# Side-chain swaps in an antibody Fv against Rotaria kinesin light chain

The target was kinesin light chain from Rotaria, possibly a single domain of it: MGDYLKSLCSHEKALEMLQKTLPQNHPSLANSYSNIGLVHMSMGEYTKAILCYEKALEIRQKIFPSNHPDLATSYNDMGLINAKTGEYSKALSFYEKAVEMYENAPSPDHPNLAISYNNIG

The starting Fv, numbered sequentially along each chain: VH: EVQLQQSGPGLVKPSQTLSLTCAISGDSVSIDVILWNWIRQSPSRGLEWLGRTLYYEGWWNDYAVSVKSRITINPDTSKNQFSLQLNSVTPEDTAVYYCARIGPEGPYGGSEFGLNVWGQGTMVTVSS VL: QAVVTQPASVSGSPGQSITISCTGTSSDIVISNDVSWYQQHPGKAPKLIIYEDSERPSGISYRFSGSKSGNTASLTISGLQAEDEANYYCSSFNNGVSFGGGTKVTVL

Backbone model:
Amino acid sequence: MGDYLKSLCSHEKALEMLQKTLPQNHPSLANSYSNIGLVHMSMGEYTKAILCYEKALEIRQKIFPSNHPDLATSYNDMGLINAKTGEYSKALSFYEKAVEMYENAPSPDHPNLAISYNNIG
Amino acid sequence: EVQLQQSGPGLVKPSQTLSLTCAISGDSVSIDVILWNWIRQSPSRGLEWLGRTLYYEGWWNDYAVSVKSRITINPDTSKNQFSLQLNSVTPEDTAVYYCARIGPEGPYGGSEFGLNVWGQGTMVTVSS
Amino acid sequence: QAVVTQPASVSGSPGQSITISCTGTSSDIVISNDVSWYQQHPGKAPKLIIYEDSERPSGISYRFSGSKSGNTASLTISGLQAEDEANYYCSSFNNGVSFGGGTKVTVL
């Protein structure tokens, strides 16, 4: 079962502190939303996980080019959560986009690329 | 107050390279997460985003598909400016060229996330 | 390739309200991306008047308001004045910036 509630509280505190000091479209906020989304997904709280991952994706889409690995990570996260909720067609579309982006990134051996390949296969 | 001042030739011959420079005052080109853009405007195509550069854990460039094979945008931290190079121009590249800033902070310190600071524009004619 | 579409022109009389639409053309991610609006008078650079769908930069009149519902964003100009006669462009963030084709506003 793990100590997910403690992890969630820590991540939410960090987000609150970052929001006081950073502009609302800062990539560090997207990182926080991704971390919170992961905890919610691990707890089976898929509706909350989707909202967090969407917020991270929204920020990263405005800032990063299509070859930035963090943007690809957000698409991969959207793939994962859609697969968990039975939206397999959506999940595949997101995974395929993530793979395309990782392959065009400056570091094509990024760890999340292997995960995205596995999720497609 | 952030200001953008453009420079570069207004007449370029076909097949040559169009080169423009945007000098920045009031900001550093290397401030994290500021997007430094080039946009052009012609009567036939209206406003057209060409590309941008930004600094966040290294330099990142993003180019419009329509010009990706011909465009380069380079930051210059020592001169606090960023440039546009567009290779192999044709008369269809004739336009007013603008540099513009997108940042998490507006020109007055707010959270105005959009093209909130523009250069004065440079009319570039591609003609023999 | 236009990601969003705008009407070519809109007209109104002084004191009236007008609305300009900006509609996504396909399965892009317009819903999750912020829409901005720009005003441009002849011979001048565009000027940001709305960001994040509905927010006004400092110094922009409250006569300008933006909204977004579904796949359509709208710019409304209330109390139309002669100086509002200009071209208006919407934009969205889709791995870069996509502009609409522009709408010429004519004050009758």
């Amino acid at each position: 079962m793990g100590d997910y509630l403690k992890s969630l509280c820590s991540h939410e505190k960090a987000l609150e502190m970052l929001q006081k000091t950073l502009p609302q479209n800062h990539p560090s906020l997207a990182n926080s939303y991704s971390n919170i989304g992961l905890v919610h997904m691990s707890m089976g709280e898929y509706t909350k996980a989707i909202l967090c991952y969407e917020k991270a994706l929204e920020i990263r889409q405005k800032i990063f080019p299509s070859n930035h690995p963090d943007l690809a990570t957000s698409y991969n996260d959207m793939g994962l959560i859609n697969a968990k909720t039975g939206e397999y067609s959506k999940a595949l579309s997101f995974y395929e986009k993530a793979v395309e982006m990782y392959e065009n990134a400056p570091s094509p051996d990024h760890p999340n690329l292997a995960i995205s390949y596995n999720n497609i296969g | 107050e952030v200001q953008l001042q453009q420079s570069g030739p207004g007449l370029v011959k076909p097949s040559q390279t169009l080169s423009l420079t945007c000098a920045i005052s009031g900001d550093s080109v290397s401030i994290d997460v500021i997007l430094w853009n080039w946009i052009r405007q012609s009567p036939s195509r209206g406003l057209e985003w060409l590309g941008r550069t930004l600094y966040y854990e290294g330099w990142w460039n993003d180019y419009a598909v329509s010009v990706k094979s011909r465009i380069t945008i380079n930051p210059d931290t020592s001169k606090n400016q960023f440039s546009l190079q567009l290779n192999s121009v044709t008369p269809e590249d004739t336009a007013v060229y603008y540099c513009a800033r997108i940042g998490p902070e507006g020109p007055y310190g707010g959270s105005e996330f959009g093209l909130n600071v523009w250069g004065q524009g440079t009319m570039v004619t591609v003609s023999s | 390739q236009a990601v969003v579409t705008q009407p070519a022109s809109v007209s109104g009389s002084p004191g009236q309200s007008i609305t300009i639409s900006c509609t996504g053309t396909s399965s892009d991610i317009v819903i999750s991306n912020d829409v901005s609006w720009y005003q441009q008078h002849p011979g001048k650079a565009p000027k940001l008047i709305i960001y994040e769908d509905s927010e006004r930069p400092s110094g922009i009149s409250y006569r300008f308001s933006g909204s977004k519902s579904g796949n359509t964003a709208s710019l409304t100009i209330s109390g139309l004045q002669a100086e509002d006669e200009a071209n208006y462009y919407c934009s969205s963030f889709n791995n870069g910036v996509s502009f609409g084709g522009g709408t010429k506003v004519t004050v009758l």

All structures and binding outcomes here came from prediction, not measurement.

## CDR-L1 and the central target helices

The first step was VL I29->L, at an isoleucine with no steady target contact. Predicted binding improved over the starting design, and this variant became the incumbent. L29 lay against target S93 and F94 and made a backbone hydrogen bond to Q61. Elsewhere, VH R52 gained a hydrogen bond to the target K62 backbone, VL D28 reached K90, and VL I31 reached L57. Leucine branches farther from the backbone than isoleucine, which may have let the loop settle against the helices.

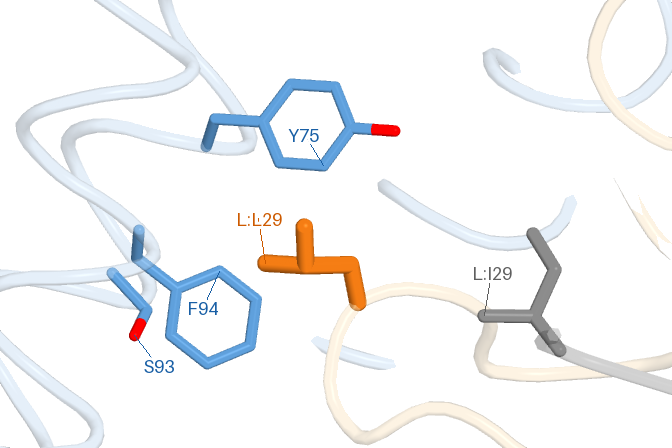
VL I29->L near target Y75, S93 and F94, with the old binder laid onto the new pose, the old side chain gray, the new one orange and target residues blue. Each close-up shows one of several predicted models, with close polar atoms joined by dashes; a bond that most other predictions lack is treated as absent in the text.

## CDR-H2 and the light-chain loops around target residues 58–68

Next came VH R52->E/VL D28->Y, replacing the arginine bonded to the target K62 backbone and the aspartate resting on K90. The computed verdict was a severely impaired binder, with no reliable docking. Glutamate cannot donate arginine's hydrogen bond, and tyrosine removed a negative charge beside a lysine, but the paired swaps could not be judged separately.

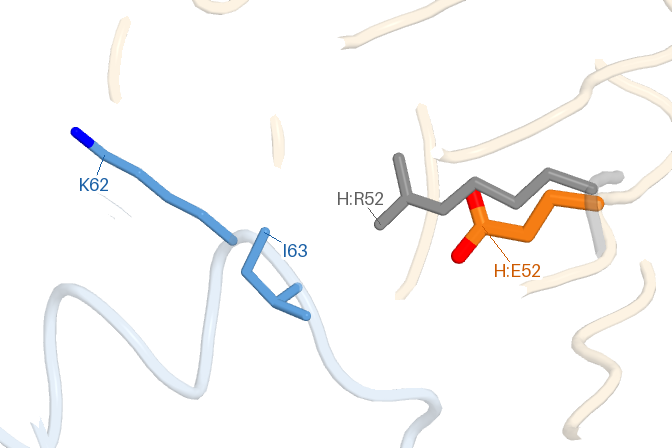
VH R52->E beside target K62 and I63.

VH W60->Y changed a tryptophan that covered target P65, N67, H68 and P106. With tyrosine in place, the binder was predicted to underperform the incumbent badly, and no convincing complex emerged. Prolines stack well on aromatic faces, and a single ring was probably too small for this patch.

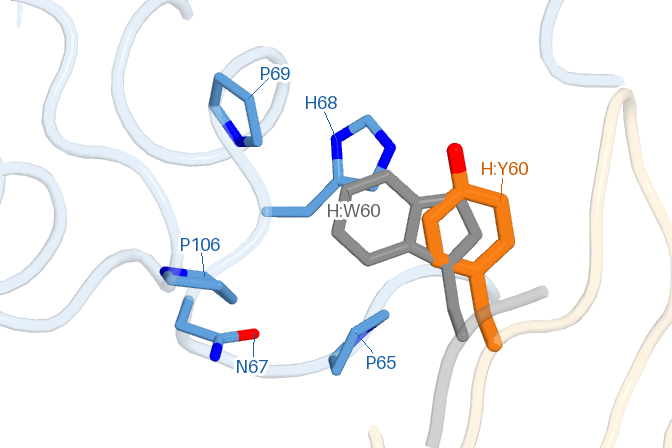
VH W60->Y with target P65, N67, H68, P69 and P106.

VL F93->H replaced a phenylalanine that only grazed target Q61 and K62. The modelled outcome against the incumbent was a wash, so F93 stayed. Histidine still brushed K62, and such a marginal contact apparently left little to gain or lose.

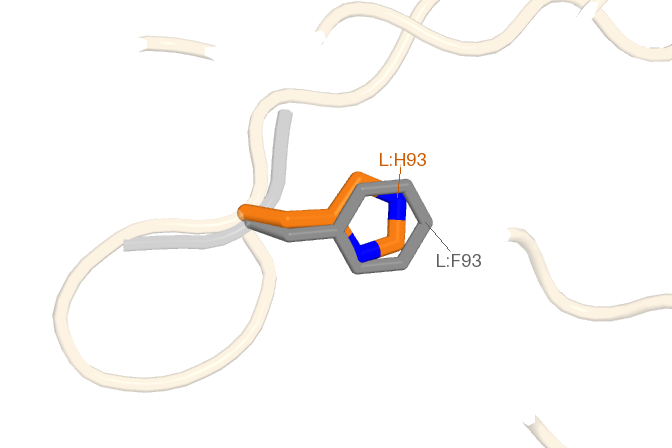
VL F93->H, with no target residue close enough to draw.

VH R52->S revisited the arginine bonded to the target K62 backbone, this time alone. The swap was predicted to reduce affinity sharply, and the Fv could no longer be placed with confidence. Serine is presumably too short to reach that backbone. With the glutamate variant, this suggested a need for a long hydrogen-bond donor, and it left the effect of VL D28->Y unknown.

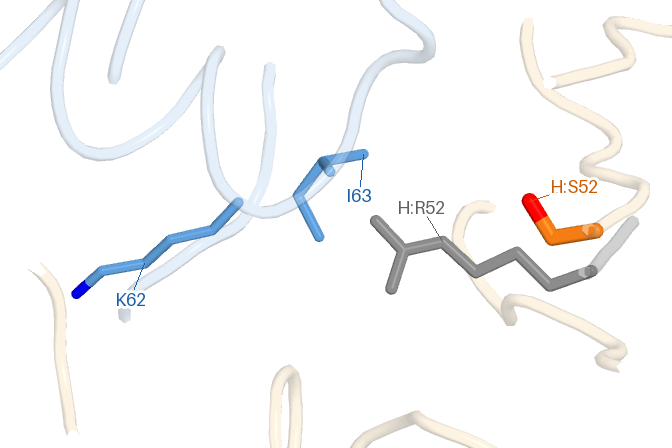
VH R52->S beside target K62 and I63.

VL S32->D altered a serine that sat against target E58. In the model it was detrimental to binding relative to the incumbent. D32 made a backbone hydrogen bond to Q61 but no longer touched E58. The VH R52 bond to K62 disappeared, as did the contacts of VH L35 with I63 and VL D28 with K90. Repulsion between the new carboxylate and E58 may have shifted the pose.

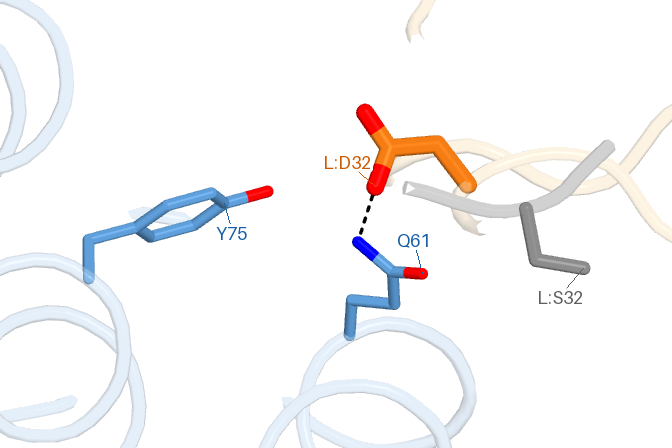
VL S32->D near target Q61 and Y75, with the old binder laid onto the new pose.

VH Y56->L replaced a tyrosine nestled against target P27 and F64. Predicted binding deteriorated drastically versus the incumbent, leaving no trustworthy binding mode. Leucine is hydrophobic too, so the missing feature was probably the flat ring or its reach, both useful between a proline and a phenylalanine.

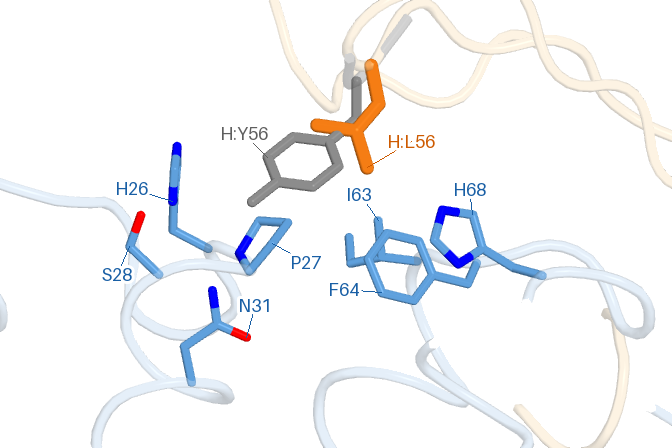
VH Y56->L among target H26, P27, S28, N31, I63, F64 and H68.

VL S32->H put a ring in place of the serine next to target E58. The prediction was a much poorer binder than the incumbent, with no dependable pose. Histidine carries no negative charge, so repulsion could not explain both this result and the aspartate one. Both residues are larger than serine, making limited room the simpler inference.

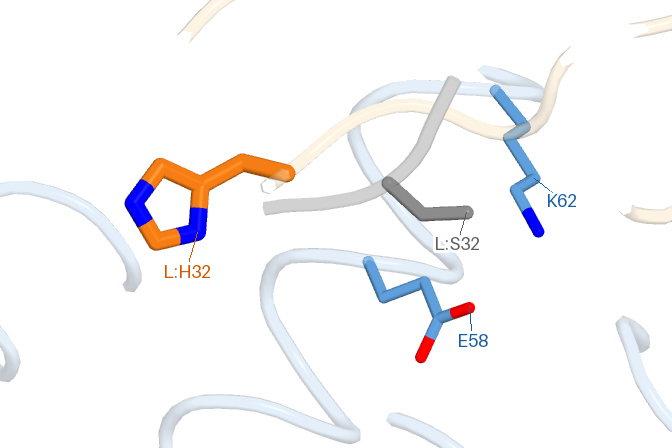
VL S32->H beside target E58 and K62.

VH L54->M changed a leucine that only skimmed target I63 and P65. With methionine there, the binder was predicted to outperform the incumbent and took its place. M54 pressed against I63 and F64, although VH L35 lost its contact with I63 and VH W60 lost N67. The longer, flexible side chain likely reached hydrophobic surface that leucine could not.

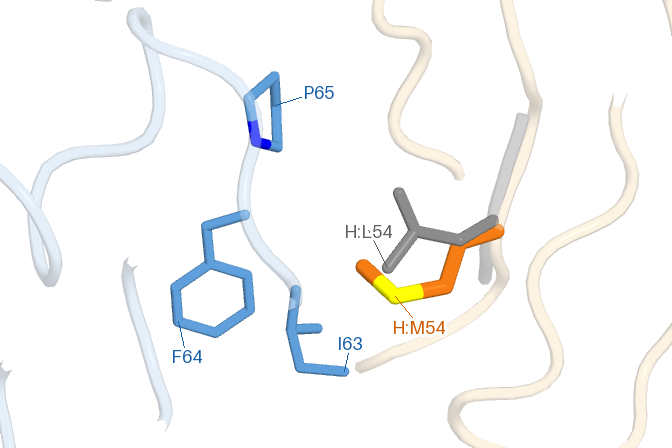
VH L54->M with target I63, F64 and P65.

VL F93->Y added a hydroxyl to the ring at the fringe of target Q61 and K62. The computed result was neither gain nor loss, and the incumbent was kept. Y93 touched the same residues just as lightly, while VH S111 lost a contact with Q24. The hydroxyl seemed to find no useful partner.

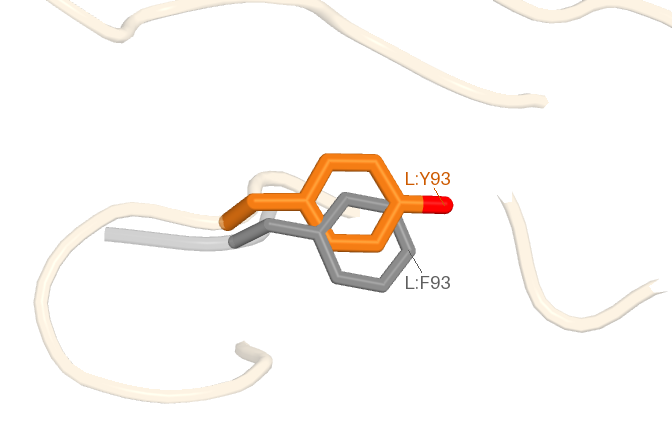
VL F93->Y, with no target residue near enough to show.

VH W60->S removed the indole, which now lay over target P65, H68 and P106. The swap was modelled as strongly affinity-reducing and gave no credible complex. As with tyrosine, the likely problem was the loss of a broad surface to cover this target loop.

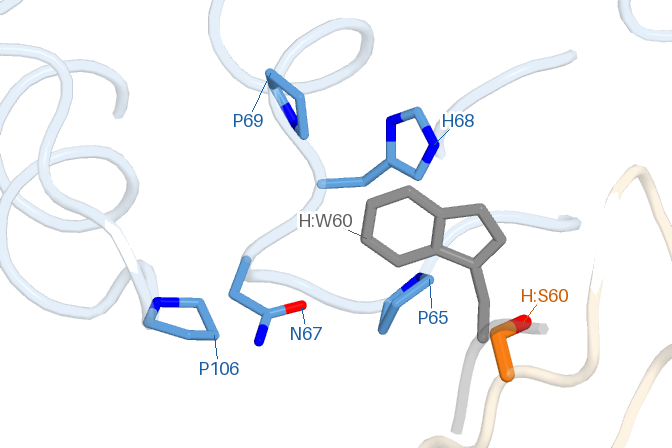
VH W60->S with target P65, N67, H68, P69 and P106.

## CDR-L3, CDR-H1 and CDR-L1

VL F93->Y/VL N94->Y changed neighbours with only glancing target contacts, F93 with Q61 and K62, and N94 with Q61. The pair was predicted to benefit binding and was carried forward as the incumbent. Y93 remained peripheral, while Y94 made firm contact with Q61. Since F93->Y alone had been neutral on the same background, the larger ring at 94 probably supplied the gain, though it might have needed Y93 beside it.

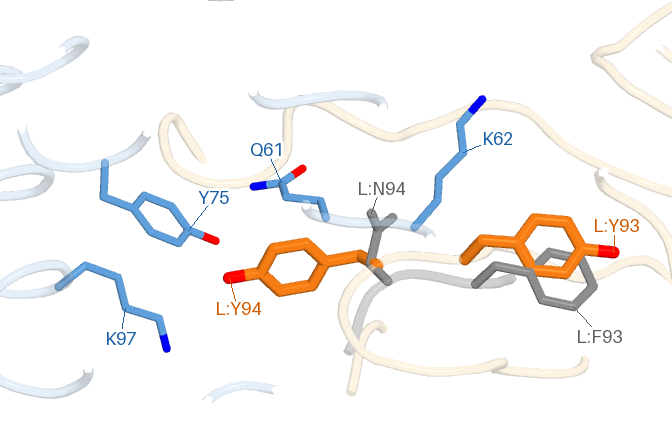
VL F93->Y/VL N94->Y near target Q61, K62, Y75 and K97.

VH V33->A trimmed a valine in contact with target H26, P27 and I63. Predicted binding held steady versus the incumbent, which kept its valine. Alanine retained only P27, suggesting that the other contacts made from this position contributed little.

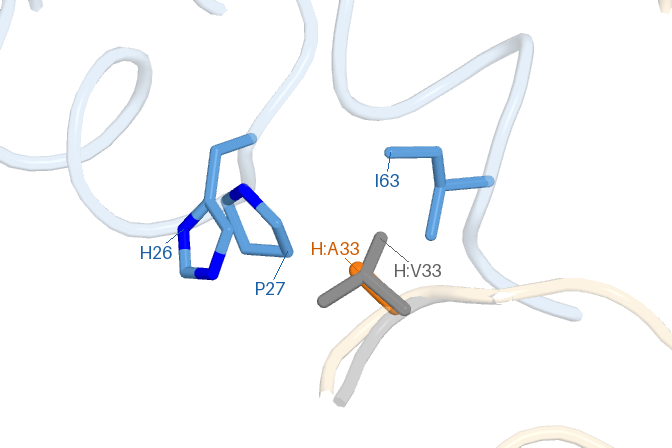
VH V33->A with target H26, P27 and I63.

VL Y93->H replaced the tyrosine lightly touching target Q61 and K62. The computed verdict was an impaired binder. H93 brushed only K62, and VH S111 gained a hydrogen bond to N25. These contacts did not explain the loss, especially as histidine had been tolerated earlier. The larger ring may have mattered more once Y94 was its neighbour.

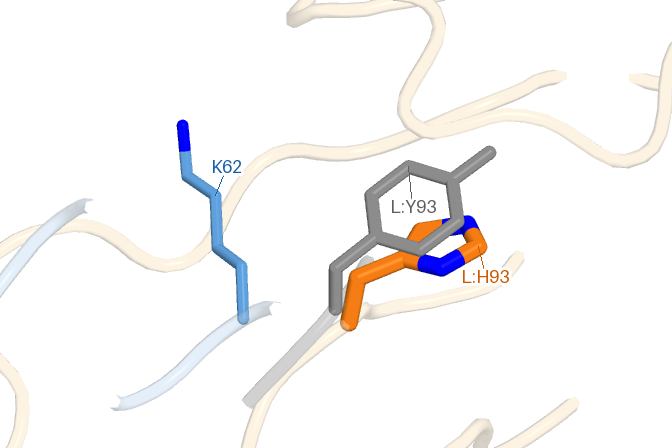
VL Y93->H near target K62.

VH V29->I enlarged a valine that had no persistent target contact. The variant was predicted to match the incumbent and was not adopted. Isoleucine did not engage the target either, as might be expected of a conservative swap outside the interface.

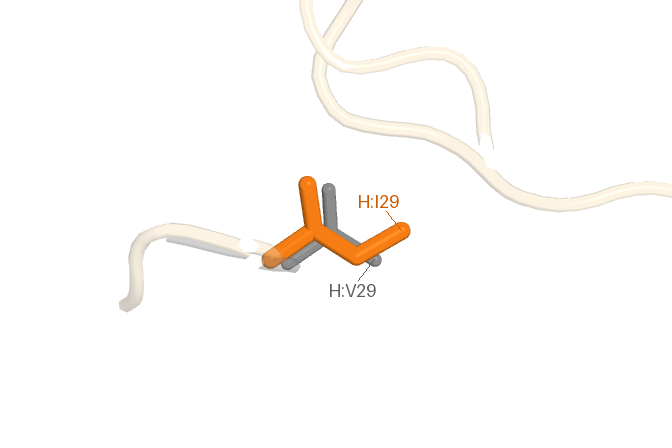
VH V29->I, with no target residue within drawing range.

VL L29->I restored the original residue where leucine now touched target S93, F94 and K97 and made a backbone hydrogen bond to Q61. The modelled outcome against the incumbent was a large loss. I29 had no steady contact, VL D28 lost K90, and VL I31 lost L57 and E58. This mirrored the first step and suggested that side-chain shape here positioned much of CDR-L1.

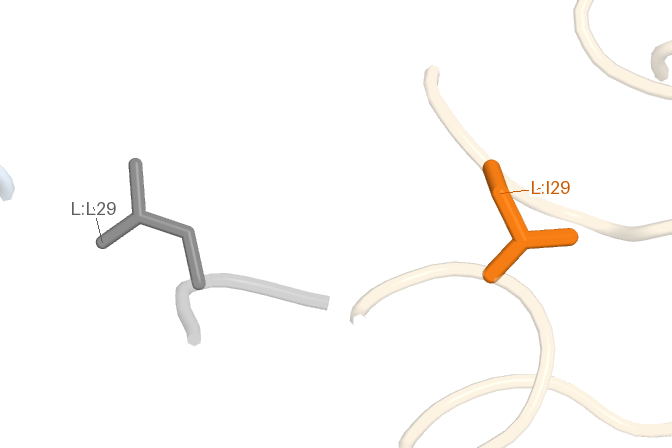
VL L29->I, with the old binder laid onto the new pose and no target residue close enough to draw.

## The whole interface

The best design carried VH L54->M/VL I29->L/VL F93->Y/VL N94->Y. It had a confidently modelled interface and was predicted to bind far better than the start.

Its sequence: VH: EVQLQQSGPGLVKPSQTLSLTCAISGDSVSIDVILWNWIRQSPSRGLEWLGRTMYYEGWWNDYAVSVKSRITINPDTSKNQFSLQLNSVTPEDTAVYYCARIGPEGPYGGSEFGLNVWGQGTMVTVSS VL: QAVVTQPASVSGSPGQSITISCTGTSSDLVISNDVSWYQQHPGKAPKLIIYEDSERPSGISYRFSGSKSGNTASLTISGLQAEDEANYYCSSYYNGVSFGGGTKVTVL

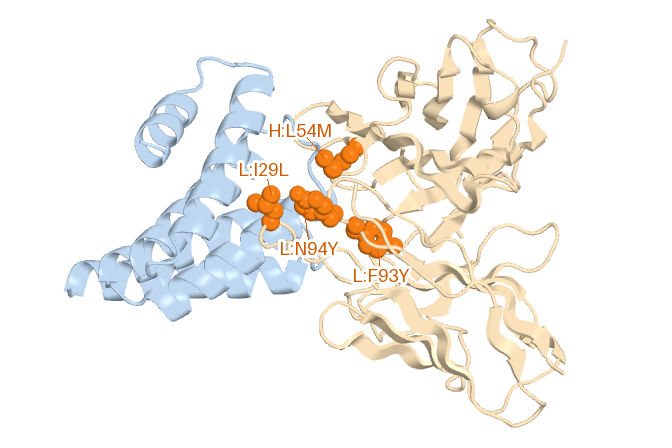
The final complex, with the target pale blue, the binder pale orange and side chains that differ from the start as orange spheres.

On the heavy chain, the predictions favored large side chains around target P27 and residues 62–68: tryptophan at VH 60 over P65 and H68, tyrosine at VH 56 against P27 and F64, flexible methionine at VH 54 on I63 and F64, and arginine at VH 52 to reach the K62 backbone. On the light chain, they favored leucine at VL 29 against S93, F94 and K97, a small serine at VL 32 beside E58, and paired tyrosines at VL 93 and 94, the latter on Q61.

VH E112 and VL E52 hydrogen-bonded to the target's Q24–N25 loop, VH F113 touched N25, K62 and I63, and VL D34 formed a salt bridge with K62, but none of them was varied. VH 29 and 33 tolerated the modest swaps tried. The predictions argued against shrinking VH R52, Y56 or W60, putting an acid or a bulky ring at VL 32, using isoleucine at VL 29, or placing histidine at VL 93 beside Y94.